# Mutating a nanobody against an Rv0428c-like SH3 domain protein

The target is the histone acetyltransferase Rv0428c-like SH3 domain-containing protein from Actinomycetes.

Target sequence: MTAPVRLLQSLPQGTRVVVRYRIGGQLTDALGDLIALDTDSCTVRTRRGDTVVPLTDVTAAKPVPPAPPRRAPRAL

Starting nanobody, numbered sequentially: QVQLVESGGGLVQAGGSLRLSCAASGFTSDDYATYWYRQAPGKEREWVAAINWDGDFIRYADSVKGRFTISRDNAKNTVYLQMNSLKPEDTAVYYCNVLEISSDYSTKDYWGQGTQVTVSA

Folding the sequences together gives this model.
């Protein structure tokens, strides 16, 4: 078990994270909410949809603060 | 251009304290977080602590909770790591890291050069 996988296991479900992983020889980031963590994979809910990342492809992970609150919409 | 400069490392005896500083410049976004990482010889680089730009999101690795405190001074654009009750296993190069998140959810990751912390028994 690698250090980034241990970090992910320590986080509450729903924590905003960035997960860096290998795909096709390239490194890519998934930014979003950590909604699932299995023995073999994690799922990050990004703004483009859910990304399932095999834990063996994860090279880095960190918790990320929630996005700053937006201004309230104007009434009516 | 983002630049990160760590300082404050050194040699200290077990039970002692050090304060690390990370001076940062060149950010273009308000959606960023600053992190401390460390890497001991022969080990993976590991996350230590995180703080967001306004200081209301603070997280620690379990191994340092209660001993280390992350804080920021936005007037100086500087993040601090106060390390108390230091142990020999805290010996590592400590790195400042900033994750900047753009409005399109793309990410940029910035690293300092590191500062050595050595804790003698």
């Amino acid at each position: 078990m690698t250090a980034p996988v241990r970090l992910l296991q320590s986080l509450p479900q729903g924590t905003r994270v960035v997960v860096r992983y290998r795909i096709g020889g390239q490194l890519t980031d998934a930014l979003g909410d950590l909604i699932a963590l299995d023995t073999d994979s994690c799922t990050v809910r990004t703004r483009r949809g859910d990304t399932v990342v095999p834990l063996t492809d994860v090279t880095a992970a960190k918790p990320v603060p929630p996005a700053p609150p937006r201004r309230a919409p104007r009434a009516l | 251009q983002v630049q990160l400069v760590e300082s404050g490392g050194g040699l200290v005896q077990a039970g002692g304290s050090l304060r690390l500083s990370c001076a940062a410049s060149g950010f273009t976004s308000d959606d960023y977080a600053t992190y401390w990482y460390r890497q001991a010889p022969g080990k993976e680089r590991e996350w230590v602590a995180a703080i967001n730009w306004d200081g209301d999101f603070i997280r620690y690795a379990d191994s340092v909770k209660g001993r280390f405190t992350i804080s920021r001074d936005n007037a100086k654009n500087t993040v601090y790591l106060q390390m108390n009750s230091l142990k020999p296993e805290d010996t590592a190069v400590y790195y400042c890291n900033v994750l900047e998140i753009s409005s399109d959810y793309s990410t940029k990751d910035y690293w300092g050069q590191g500062t050595q912390v050595t804790v003698s028994a």

All structures and binding effects described here are computed, not measured.

## 1. L99→F

Imagine a binder that differs from the starting design, our first reference, only by L99→F in CDR3. How would its affinity compare?

Predicted affinity is comparable, so the reference stays. L99 rests against target V64, and the larger phenylalanine also reaches target V18 and K62, to no evident benefit.

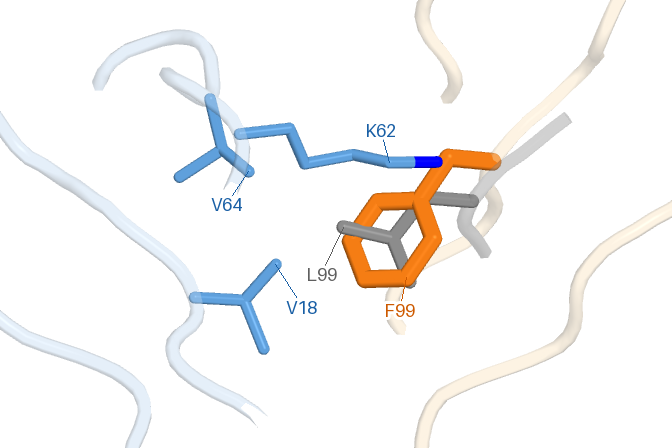
L99→F beside target V18, K62 and V64, with the old side chain gray, the new one orange and target residues blue. Throughout, dashed lines are the polar contacts of just the one model drawn; the text goes by what most predictions agree on, which may be fewer bonds.

## 2. D31→Y and W53→R

Does pairing D31→Y in CDR1 with W53→R in CDR2 leave binding unchanged?

No, predicted binding rises sharply, and this variant becomes the reference. D31 touches only target P68. Y31 lies along target V64 through P68 and hydrogen-bonds to target R16 and the backbone of P65 and A67. R53 grazes target P68, whereas W53 has no stable contact. Aromatic rings pair well with prolines, making tyrosine the likelier contributor, but this variant cannot separate the mutations.

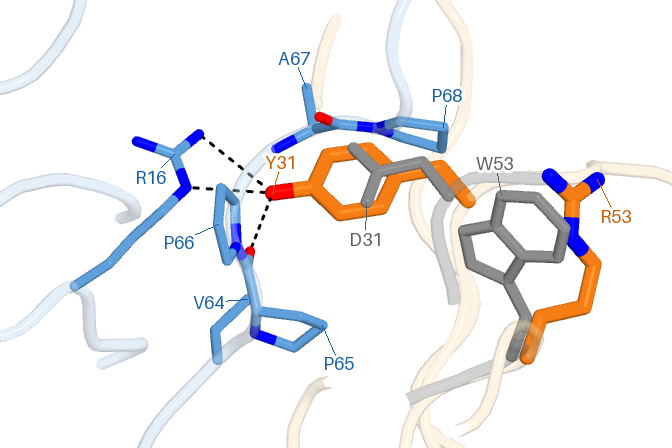
D31→Y and W53→R with target R16 and V64 through P68.

## 3. F57→L

Does F57→L in CDR2 strengthen, weaken or preserve binding?

It greatly weakens predicted binding. F57 spans target P63 through P66, while leucine covers only V64 and P65. Binder R59 picks up target P63, but apparently cannot make up for the broad ring.

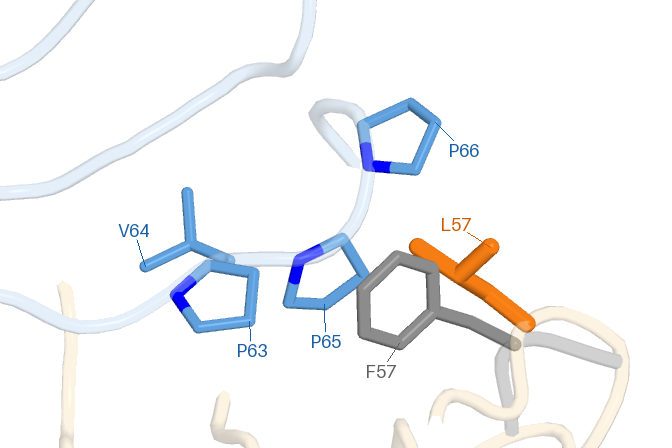
F57→L against target P63 through P66.

## 4. D104→Y

How would affinity compare with only D104→Y in CDR3?

Predicted affinity is far lower. The backbone of D104 hydrogen-bonds to target R47, while that of Y104 bonds to target R16, and the tyrosine touches target A67. The binder shifts, and its Y31 loses target R16 and P65, which may explain the cost.

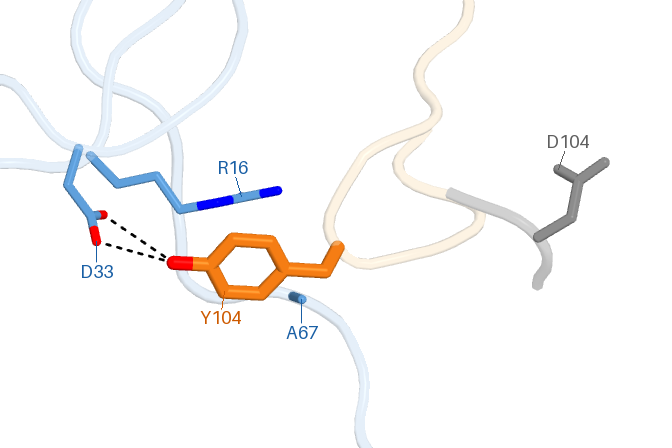
D104→Y with target R16, D33 and A67, the old binder overlaid on the new pose.

## 5. Y31→R and L99→I

Is binding unchanged by Y31→R in CDR1 plus L99→I in CDR3?

No, predicted binding falls steeply. In the reference, Y31 lines the target's proline-rich loop and L99 meets target V18 and K62. The variant cannot be placed reliably, so its contacts offer no explanation, although arginine near target R16 could be repelled.

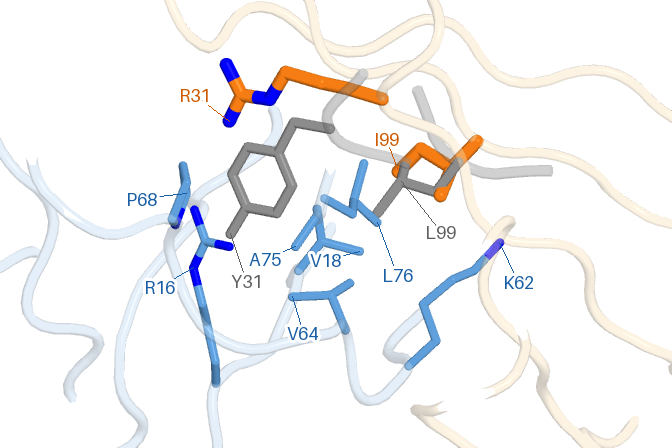
Y31→R and L99→I with target residues including R16, V18, K62 and P68.

## 6. Y31→I

What is the best estimate for Y31→I alone: stronger, weaker or preserved binding?

Weaker, by this prediction. Isoleucine keeps none of the tyrosine's packing or hydrogen bonds. Hydrophobicity alone seems insufficient at this CDR1 position.

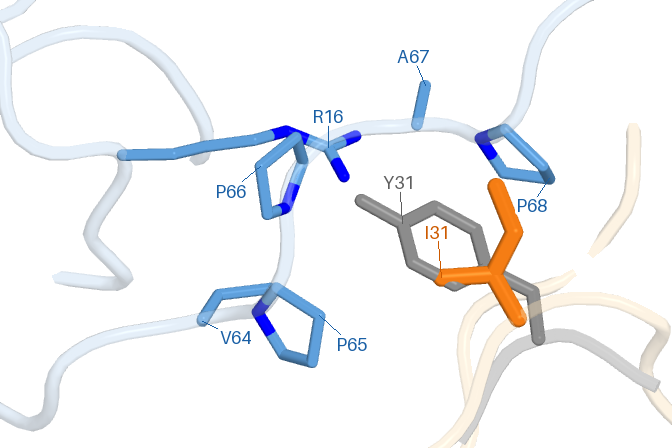
Y31→I near target R16 and V64 through P68.

## 7. L99→R and D104→L

Suppose CDR3 carries both L99→R and D104→L. How would affinity compare?

It is predicted to be far lower. The original residues contact target V18, K62 and R47, but the variant has no trustworthy placement. A positive charge beside target K62 may be unfavorable, though neither mutation can be singled out.

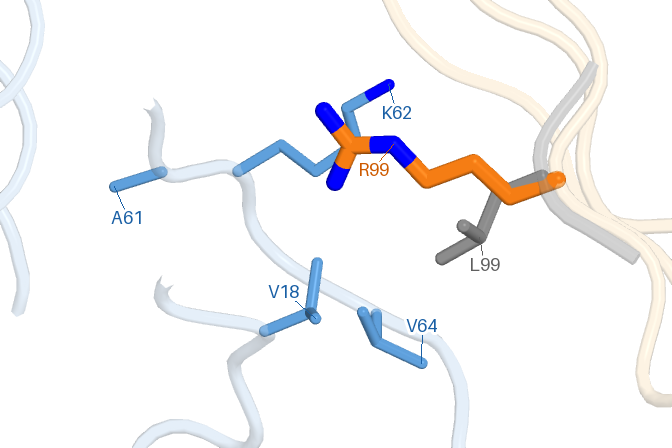
L99→R with target V18, A61, K62 and V64, the variant overlaid on the earlier pose.

## 8. Y32→E and F57→M

Do Y32→E in CDR1 and F57→M in CDR2 leave binding unchanged?

No, computed binding drops sharply. Binder position 32 loses a faint contact with target P65. Methionine, like leucine before it, gives up target P63 and P66. This again suggests a need for a ring at 57, though the glutamate may also contribute.

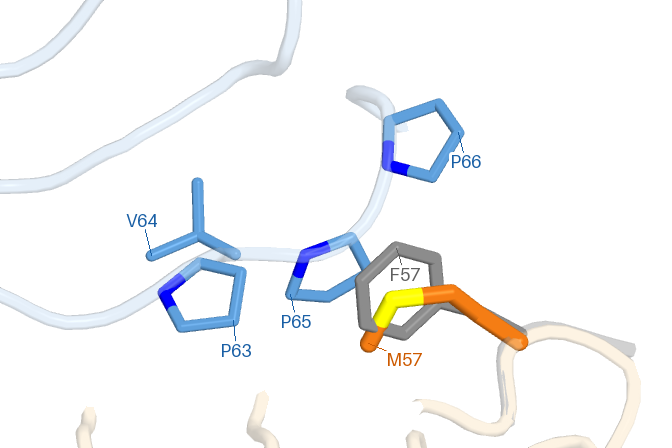
F57→M against target P63 through P66.

## 9. Y31→F and D104→N

Does Y31→F in CDR1 with D104→N in CDR3 strengthen, weaken or preserve binding?

The pair weakens predicted binding. F31 still touches target P65 and P68, but lacks the hydroxyl and makes none of the tyrosine's hydrogen bonds. N104 only brushes target R47, losing the backbone hydrogen bond. From this variant alone, either loss could matter.

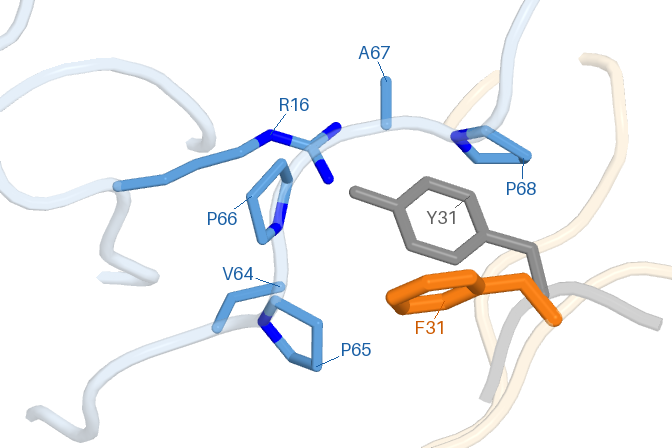
Y31→F near target R16 and V64 through P68.

## 10. F57→W

Imagine changing only F57→W in CDR2. How would affinity compare?

Predicted affinity is higher, and W57 joins Y31 and R53 in the new reference. Tryptophan contacts the same target stretch as phenylalanine, P63 through P66. Its larger ring system plausibly covers these nonpolar residues more fully.

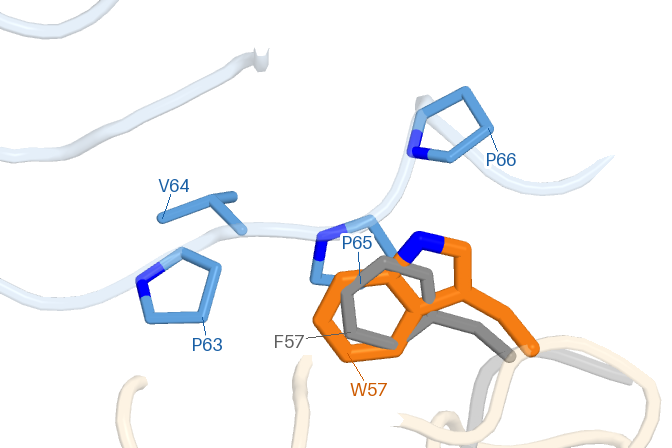
F57→W against target P63 through P66.

## 11. Y32→P

Does Y32→P in CDR1 leave binding unchanged?

No, modelled binding goes down. Y32 only skims target P65, whereas proline settles against V64 and P65. However, neighboring binder Y31 loses its hold on target R16 and P65. Proline's constrained backbone may reshape the loop at that tyrosine's expense.

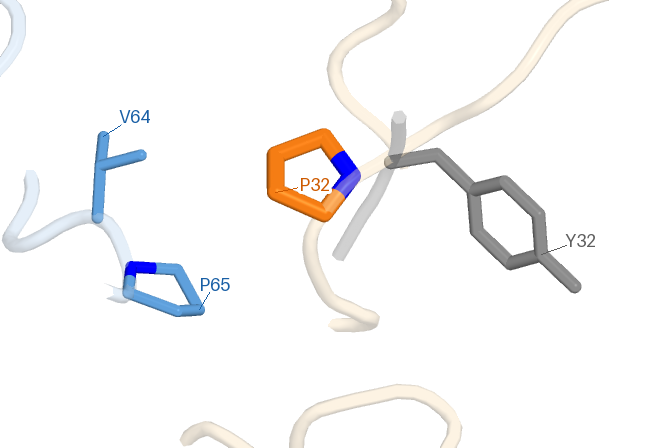
Y32→P beside target V64 and P65.

## 12. W57→V and N97→D

Would W57→V in CDR2 plus N97→D in CDR3 strengthen, weaken or preserve binding?

They weaken it greatly, by this prediction. Valine removes the ring covering target P63 through P66, and aspartate replaces a hydrogen-bond partner of target K62. No dependable arrangement emerges to show new contacts. Ring loss fits the earlier results at 57, but is not isolated here.

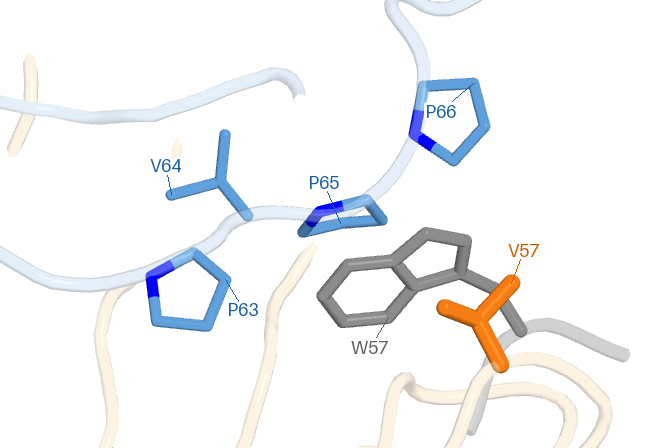
W57→V with target P63 through P66.

## 13. Y31→D and T107→V

How would affinity compare with Y31→D in CDR1 and T107→V in CDR3?

It is expected to be lower. Restoring aspartate removes the tyrosine's hydrogen bonds and leaves contact with only target A67 and P68. Valine touches target V18 and D29 but lacks threonine's hydrogen bond to D29. Both changes could contribute.

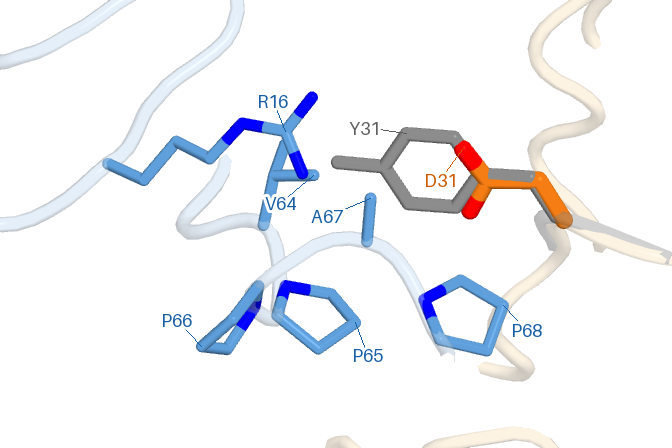
Y31→D near target R16 and V64 through P68.

## 14. N52→L

Is binding unchanged by N52→L in CDR2?

No, predicted binding is much weaker. Both side chains lean on target P65, but with leucine, binder Y31 loses target R16 and P65 while gaining a hydrogen bond to the P66 backbone. The bulkier leucine may disturb the fit around P65.

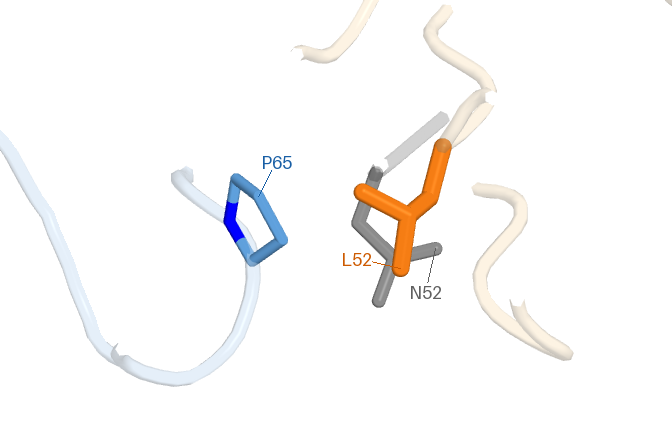
N52→L beside target P65.

## 15. D30→G and T107→G

Do D30→G in CDR1 and T107→G in CDR3 strengthen, weaken or preserve binding?

They weaken computed binding severely. D30's light touch on target P68 and T107's hydrogen bond to target D29 disappear. Binder Y31 also loses hydrogen bonds to target R16 and A67, and binder R53 leaves target P68. The glycines may loosen both loops.

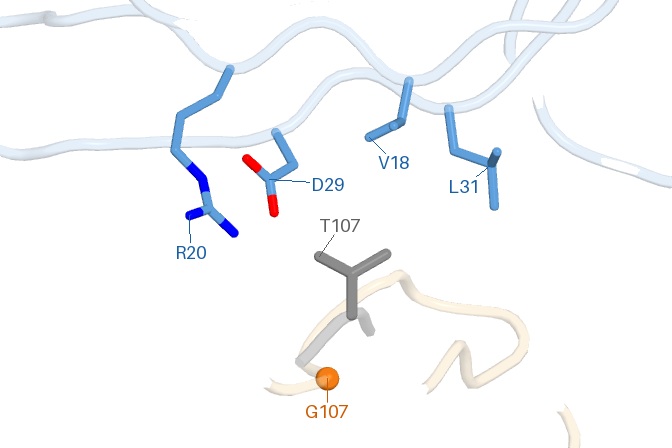
T107→G near target V18, R20, D29 and L31.

## 16. D104→N

With D104→N alone in CDR3, how would affinity compare?

Predicted affinity is roughly unchanged, and the reference stays. Asparagine loses the backbone hydrogen bond to target R47 and makes no lasting contact, so that bond seems dispensable. This points to Y31→F as the cause of the loss in variant 9, although that variant carries F57.

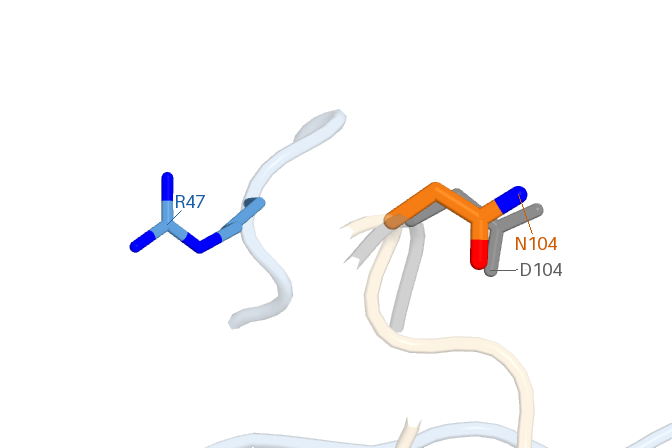
D104→N near target R47.

## What the predictions favor

The best design carries D31→Y, W53→R and F57→W. It is predicted to bind far better than the start, with a confidently modelled interface.

Final sequence: QVQLVESGGGLVQAGGSLRLSCAASGFTSDYYATYWYRQAPGKEREWVAAINRDGDWIRYADSVKGRFTISRDNAKNTVYLQMNSLKPEDTAVYYCNVLEISSDYSTKDYWGQGTQVTVSA

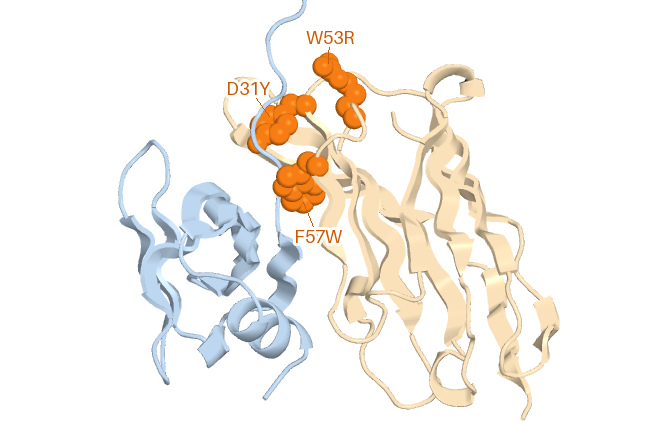
The final complex, with the target pale blue, the binder pale orange and side chains that differ from the start as orange spheres.

The predictions favor aromatic side chains along the target's proline-rich stretch, P63 through P68. At binder position 31 they prefer tyrosine, which combines ring packing with hydrogen bonds to target R16 and the loop backbone. At 57 they prefer a large ring, with tryptophan ahead of phenylalanine and leucine far behind. R53 is never tested alone.

The best design also keeps polar partners in CDR3: N97 for target K62, T107 for target D29, and D109 for target R20 and K62. Binder Y35, Y37, E44, W47, I101 and Y105 add further contacts. None of these is varied alone, so their individual worth is unknown. Binder position 99 accepts leucine or phenylalanine, and 104 accepts aspartate or asparagine.

The predictions disfavor removing either key ring or placing glycine at both 30 and 107. They also disfavor proline at 32, leucine at 52 and tyrosine at 104, each of which brings new contacts but disrupts those of binder Y31.